Mutating a minibinder against a Streptomyces carrier domain

The binder covers a mostly helical surface of a Streptomyces carrier domain-containing protein, where leucines, valines and a phenylalanine lie among charged residues. All structures and outcomes here come from computation, not experiment.

Target sequence: MPTPPTPGPPPTAEQVSESVRTLLAEVLQRPPTEVDMTQRLTALPGMDSLHLVQTVVTCEKQWSIQLDEEELFDVRTGDDLCALIRRTANAQEGTL

Starting binder, 78 residues: NNISSAKRLEKMIDILEKIREVLKSPDKKTIKRAVKIIIIFYKARLKEGGKGMSEEAKEEIEEDIEALEALLDILENQ

A model of the two together, with the target as the first chain:
Amino acid sequence: MPTPPTPGPPPTAEQVSESVRTLLAEVLQRPPTEVDMTQRLTALPGMDSLHLVQTVVTCEKQWSIQLDEEELFDVRTGDDLCALIRRTANAQEGTL
Amino acid sequence: NNISSAKRLEKMIDILEKIREVLKSPDKKTIKRAVKIIIIFYKARLKEGGKGMSEEAKEEIEEDIEALEALLDILENQ
């Protein structure tokens, strides 16, 4: 039974990692335990460029952020993506 | 040449249809964002694979990038 999430404070590293892993698992149609966040995204079984774009766009919508294009160029792994997401989200909130 | 232009148009249409299918919620802003991101990843693939990649594979990726950039121009000017 789904429960509605209540938006809260900025995401922690653990929350981002868990969300990205779950999303990658959905995109790849595999259990989350089979998603190695340290492996190159393009080397994950079943990953292609369109599903990678799906992952990025979905992350941007989920956290209401826009990932920098030059930083996206350097994203290789799920962990890299998580770091970029958190860095971007924190920058938008760091003015407080 | 004219054949190259027709090929580019076919690639643009194919890529756009695949983006719309994969994303399922394809407003124009989202499609434009997706095209920008695909270009980034294709350029990264070209740079990373360029030393061990065949010349034919490089040319195909470069042609895909050109089609994507033309598509982006159309989306940004429409």

Each design mutates the reference, the best binder so far, and is compared with it. The starting binder is the first reference.

What do I19M, R33I, Y42M and E48D do together? On the target, Ile19 grazes Leu50, Tyr42 rests on Ser49 and Glu48 pairs with Arg40. The binder's Arg33 forms salt bridges with target Glu60 and Glu69, lies against Gln66 and hydrogen-bonds to the Leu67 backbone.

Result: The design ranks far lower and has no reliable placement on the target. Losing Arg33's polar network may contribute, but no mutation can be singled out.

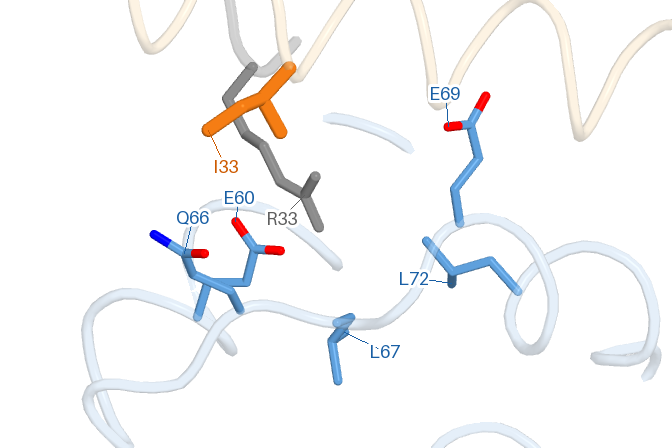
R33I near target Glu60, Gln66, Leu67 and Glu69, with the old side chain gray, the new one orange and target residues blue. Here and below, any dashes link polar atoms that lie close in one sampled model; some don't hold up in repeat predictions, and the text doesn't count them.

How does the binder take V22H and I40D? Val22, in its first helix, touches target Leu50 and Gln54. Ile40, in its second, sits against target Glu69, Leu72 and Phe73.

Result: It is predicted to bind much more weakly, and its position becomes uncertain. Aspartate probably suits neither the hydrophobic neighbors nor the target's negative Glu69, though the histidine may share responsibility.

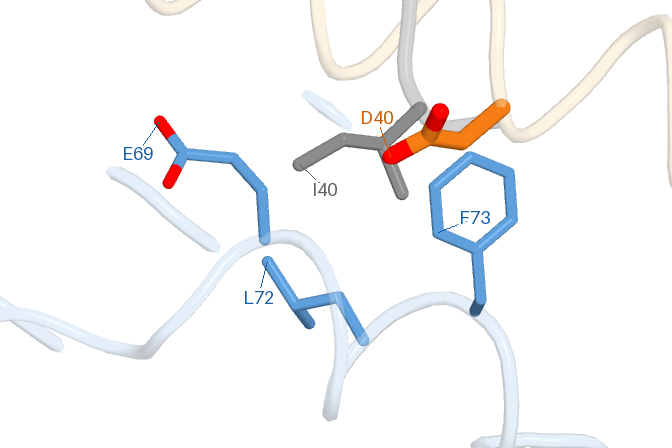
I40D beside target Glu69, Leu72 and Phe73.

What about S25Y with K36R? Ser25 is in a loop with no lasting target contact, and Lys36 only brushes target Glu69.

Result: The ranking is essentially unchanged, so the reference stays. Tyr25 finds no partner. Arg36 forms a salt bridge with target Glu69, perhaps adding little because the binder's Arg33 already pairs with it.

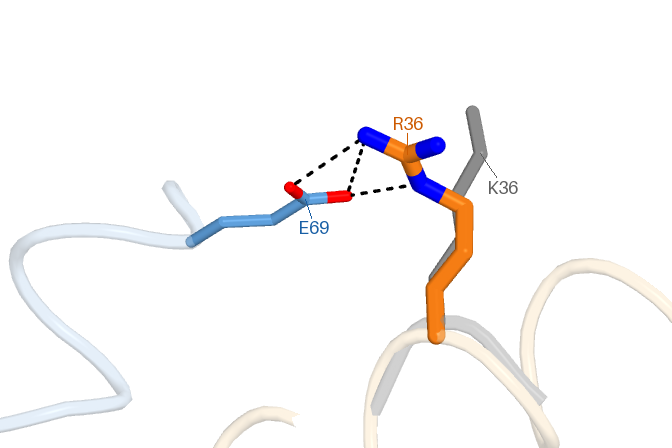
K36R beside target Glu69.

What follows from K18R and I40L? Lys18 lies on target Leu50, and Ile40 on target Glu69, Leu72 and Phe73.

Result: A weaker binder is expected. Arg18 keeps Leu50 and gains a salt bridge to target Asp48, but Leu40 retains only Glu69. Leucine branches farther from the backbone than isoleucine and may fit this hydrophobic patch less well.

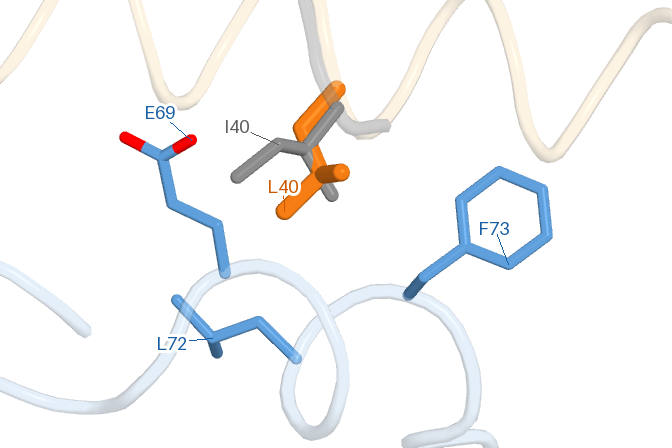
I40L with target Glu69, Leu72 and Phe73.

How does V22I fare alongside R33I? Val22 meets target Leu50 and Gln54, while Arg33 engages target Glu60, Gln66, Leu67 and Glu69.

Result: This pair ranks worse. Ile22 keeps the valine's partners, whereas Ile33 merely leans on target Glu60, and packing elsewhere rearranges. The lost salt bridges and backbone hydrogen bond are the likelier cause.

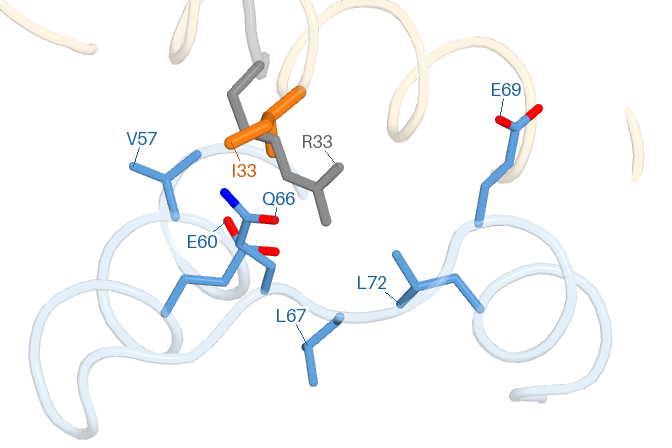
R33I near target Glu60, Gln66, Leu67 and Glu69.

What happens with I19W, R33Y, I40F and K47L? Ile19 skims target Leu50, Arg33 bridges target Glu60 and Glu69, Ile40 covers target Glu69, Leu72 and Phe73, and Lys47 also touches that phenylalanine.

Result: Predicted binding is far weaker, with no dependable model of the complex. The bulky rings may crowd the interface, and two positive charges disappear, but these effects cannot be separated.

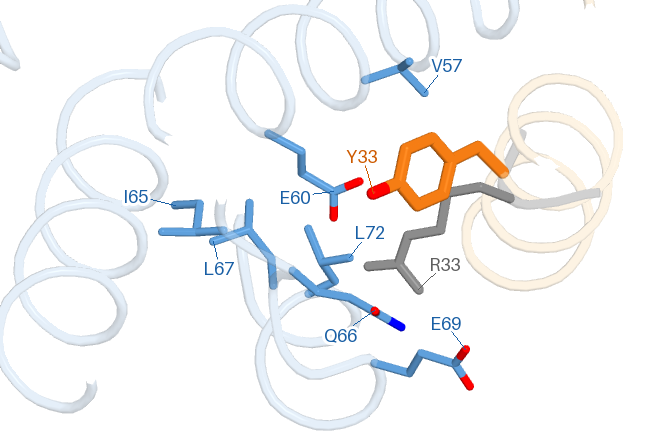
R33Y, laid onto the earlier design's pose, near target Glu60, Gln66, Leu67 and Glu69.

What comes of L16E and G49D? Neither Leu16, in the first helix, nor Gly49, in the second, touches the target consistently.

Result: The design is predicted to bind more tightly and becomes the reference, carrying both mutations forward. Glu16 stays off the target, while Asp49 forms a salt bridge with target Arg40, the likeliest source of the gain. The binder's Glu48 now pairs with target Arg76.

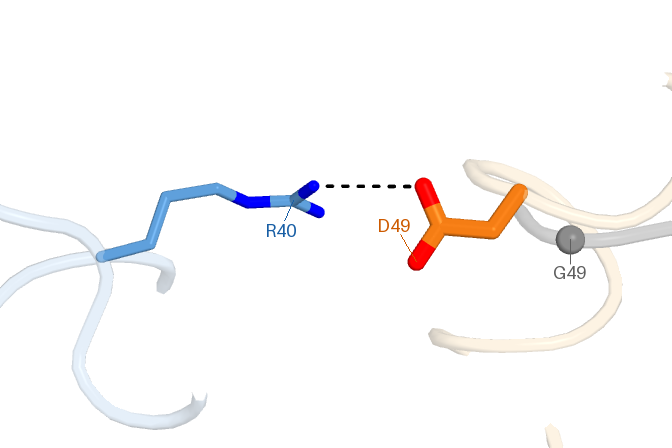
G49D beside target Arg40.

How do R45H and E48F compare? Arg45 has no steady partner on the target, and Glu48 lies against target Arg76 in a salt bridge.

Result: They rank about level with the reference and are not kept. His45 remains uninvolved, and Phe48 settles against target Phe73 and Arg76. That packing may offset the loss of the salt bridge and of binder Thr30's hydrogen bond to target Lys61.

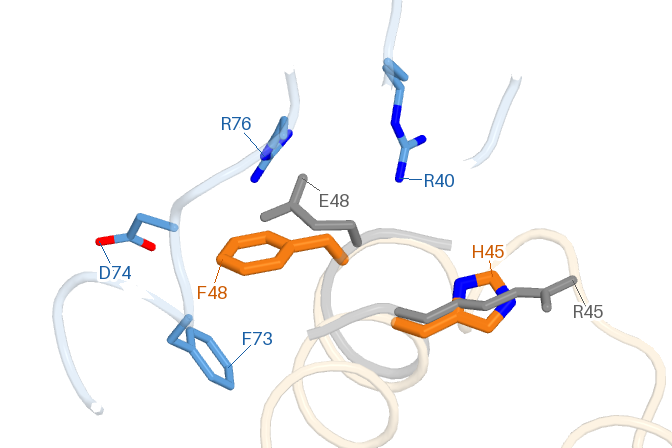
E48F and R45H near target Arg40, Phe73 and Arg76.

What is the effect of I40V and Q78N? Ile40 contacts target Glu69, Leu72 and Phe73, while the terminal Gln78 makes no regular contact.

Result: Predicted affinity hardly moves, and the reference stands. Asn78 stays free, and Val40 preserves the isoleucine's contacts. Both valine and isoleucine branch at the beta carbon, a shape this patch seems to suit.

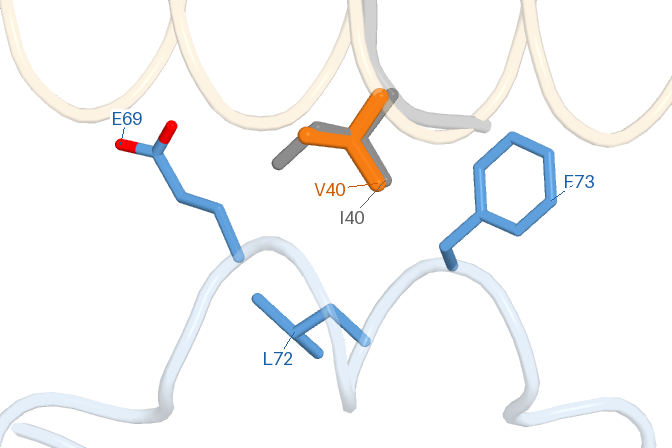
I40V against target Glu69, Leu72 and Phe73.

What if A34G accompanies K36R? Ala34 lightly touches target Val53 and Val57, as Lys36 does target Glu69.

Result: The combination is expected to reduce affinity. Arg36 again pairs with target Glu69, Gly34 grazes only Val53, and binder Thr30 loses its hydrogen bond. Since K36R looked neutral earlier, suspicion falls on glycine, which removes a methyl group and tends to loosen helices.

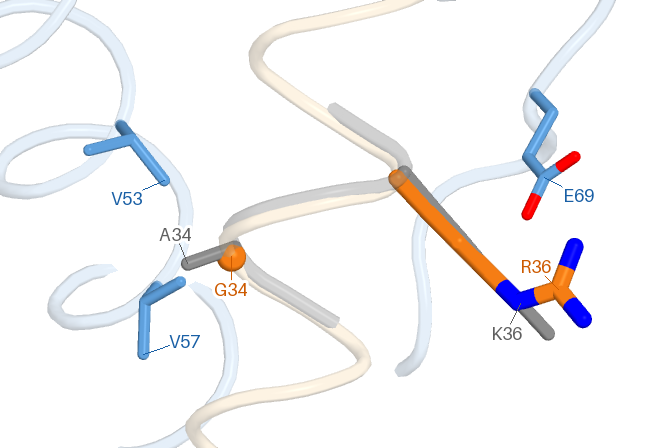
A34G and K36R with target Val53, Val57 and Glu69.

Where do I40N and F41V lead? Ile40 rests on target Glu69, Leu72 and Phe73, and Phe41 on target Leu52 and Val56.

Result: The design is expected to be a much weaker binder. Asn40 scarcely reaches target Glu69, and Val41 loses steady contact. A polar side chain and a short one apparently leave the central hydrophobic surface uncovered.

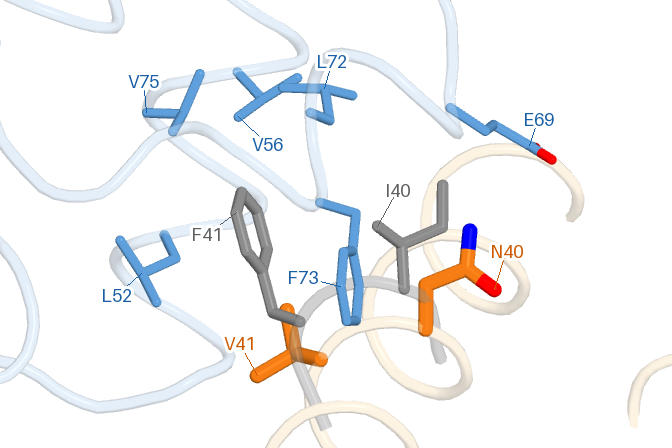
I40N and F41V near target Leu52, Val56, Glu69, Leu72 and Phe73.

How does I40L behave with D49N? Ile40 meets target Glu69, Leu72 and Phe73, and Asp49 pairs with target Arg40.

Result: It ranks lower. Leu40 keeps target Glu69 and Phe73 but again misses Leu72, and the uncharged Asn49 lets go of target Arg40. Either loss could matter.

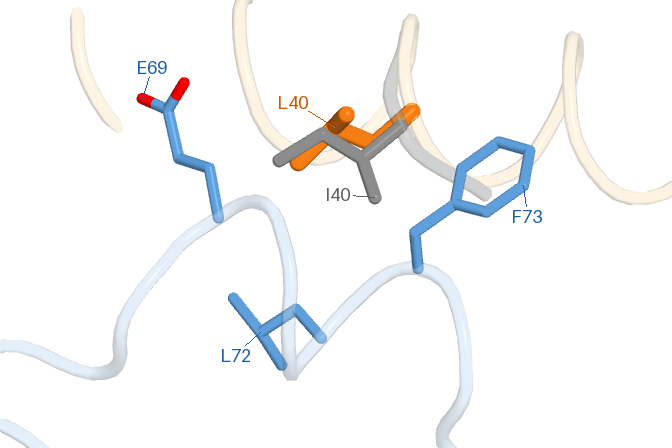
I40L near target Glu69, Leu72 and Phe73.

What do I37V and F41L change? Ile37 sits on target Val53 and Val56, and Phe41 spans target Leu52 and Val56.

Result: The binder is predicted to bind more weakly. Val37 keeps its partners, but Leu41 holds only Leu52, suggesting that position 41 benefits from an aromatic ring's reach.

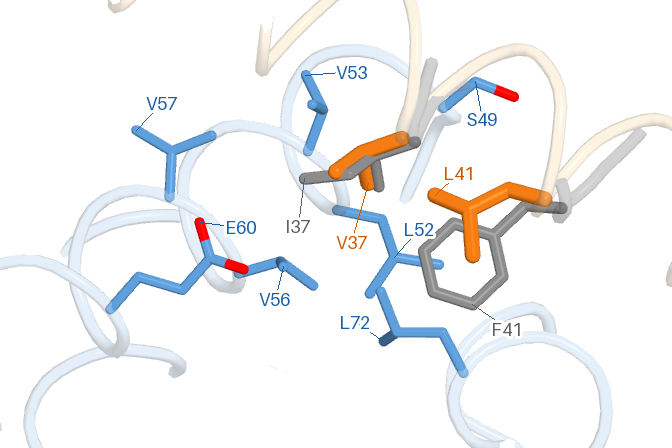
I37V and F41L with target Leu52, Val53 and Val56.

What about I37S and Y42H? Ile37 covers target Val53 and Val56, while Tyr42 lies against target Ser49.

Result: The ranking is far worse. Ser37 only skims target Val53, Val56 and Leu72, and His42 hardly meets Ser49. A small polar serine is probably a poor match for the valines, though the histidine may also cost something.

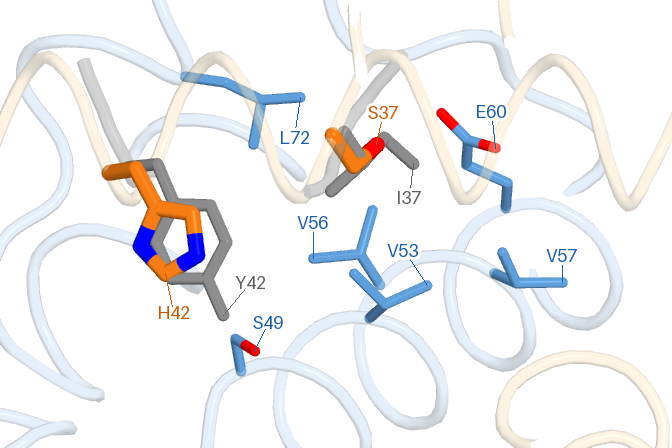
I37S and Y42H near target Ser49, Val53, Val56 and Leu72.

How do R33I, I37V, F41Y and D49P combine? Arg33 pairs with target Glu60 and Glu69, Ile37 touches target Val53 and Val56, Phe41 touches target Leu52 and Val56, and Asp49 pairs with target Arg40.

Result: The design ranks about the same and is not adopted. Ile33 and Pro49 give up the salt bridges, while Val37 adds target Leu52. Tyr41 lies against target Thr42, Asp48, Ser49 and Leu52 and hydrogen-bonds to the Met47 backbone, which may compensate.

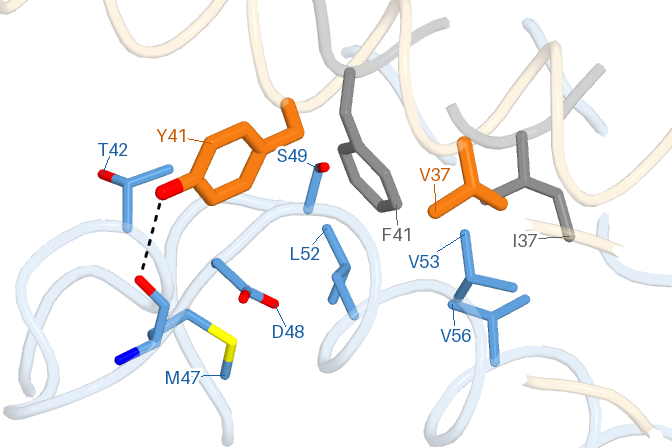
F41Y and I37V with target Thr42, Met47, Asp48, Ser49, Leu52, Val53 and Val56.

What follows from A34Y, I38P, A44L and D49G? Ala34 brushes target Val53 and Val57, Ile38 rests on Val53, Ala44 meets target Phe73, and Asp49 pairs with target Arg40.

Result: A large reduction in affinity is expected, and the binder shifts. Tyr34 reaches target Val57 and hydrogen-bonds to Glu60, Pro38 touches target Ser49 and Val53, and Leu44 keeps Phe73, but Gly49 has no partner. Proline mid-helix and bulk at position 34 plausibly disturb the fit.

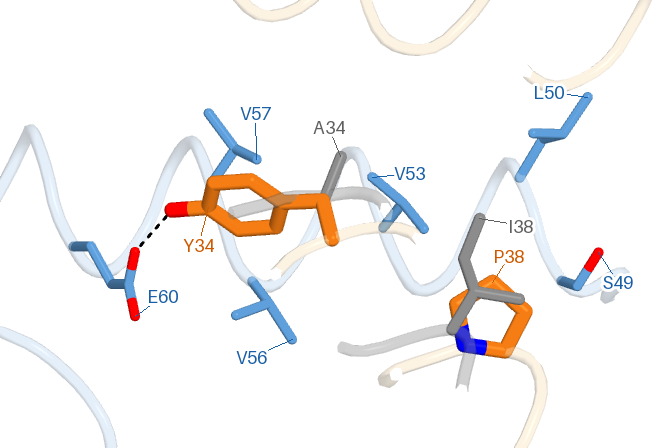
A34Y and I38P near target Ser49, Val53, Val57 and Glu60.

What do I38M, K47H, E48F and E55K bring? Ile38 touches target Val53, Lys47 target Phe73 and Glu48 target Arg76. Glu55, in the third helix, has no steady target contact.

Result: The design is expected to be a stronger binder and becomes the reference. Met38 stretches across target Ser49, Leu50 and Val53, His47 keeps Phe73, Phe48 covers Phe73 and Arg76, and Lys55 stays clear. As E48F looked neutral earlier, methionine's reach is a plausible contributor, though it is never tested alone.

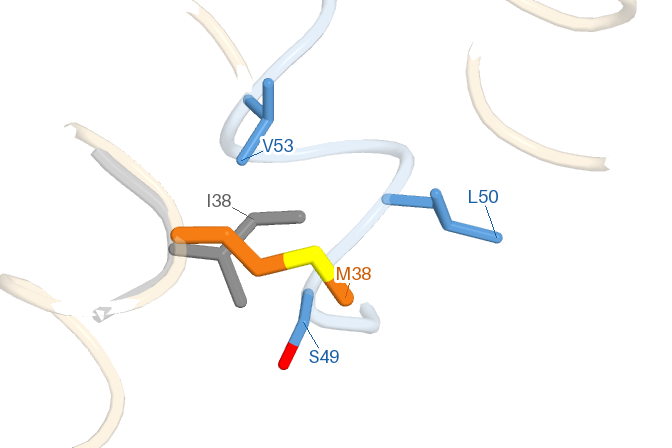
I38M against target Ser49, Leu50 and Val53.

This design is the best overall. It carries L16E, I38M, K47H, E48F, G49D and E55K, ranks higher than the start and has a confidently predicted interface.

Final sequence: NNISSAKRLEKMIDIEEKIREVLKSPDKKTIKRAVKIMIIFYKARLHFDGKGMSKEAKEEIEEDIEALEALLDILENQ

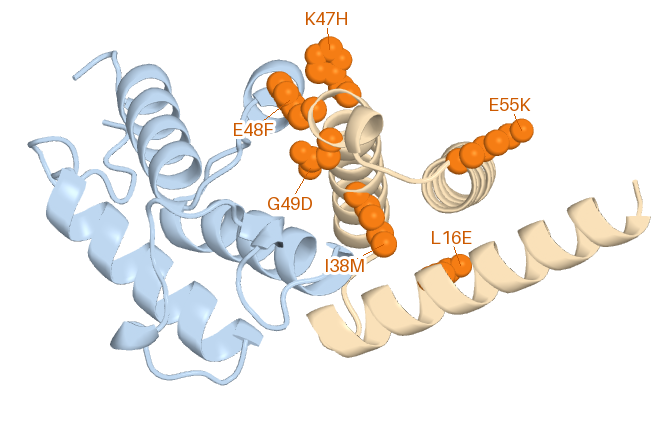
The final complex, with the target pale blue, the binder pale orange and side chains that differ from the start as orange spheres.

What does this target want from a binder? The predictions favor a hydrophobic face on the second helix: isoleucine or possibly valine at 37 over target Val53 and Val56, isoleucine or valine at 40 over target Leu72 and Phe73, and an aromatic ring at 41 against target Leu52. The best design adds methionine at 38, with alanine at 44, histidine at 47 and phenylalanine at 48 around target Phe73.

At the edges, they favor arginine at 33 for target Glu60 and Glu69 and aspartate at 49 for target Arg40, although a design with Tyr41 holds level without either. They disfavor designs with polar residues at 37 or 40, leucine at 40, smaller side chains at 41, glycine or tyrosine at 34, or proline at 38, all judged in company with other mutations.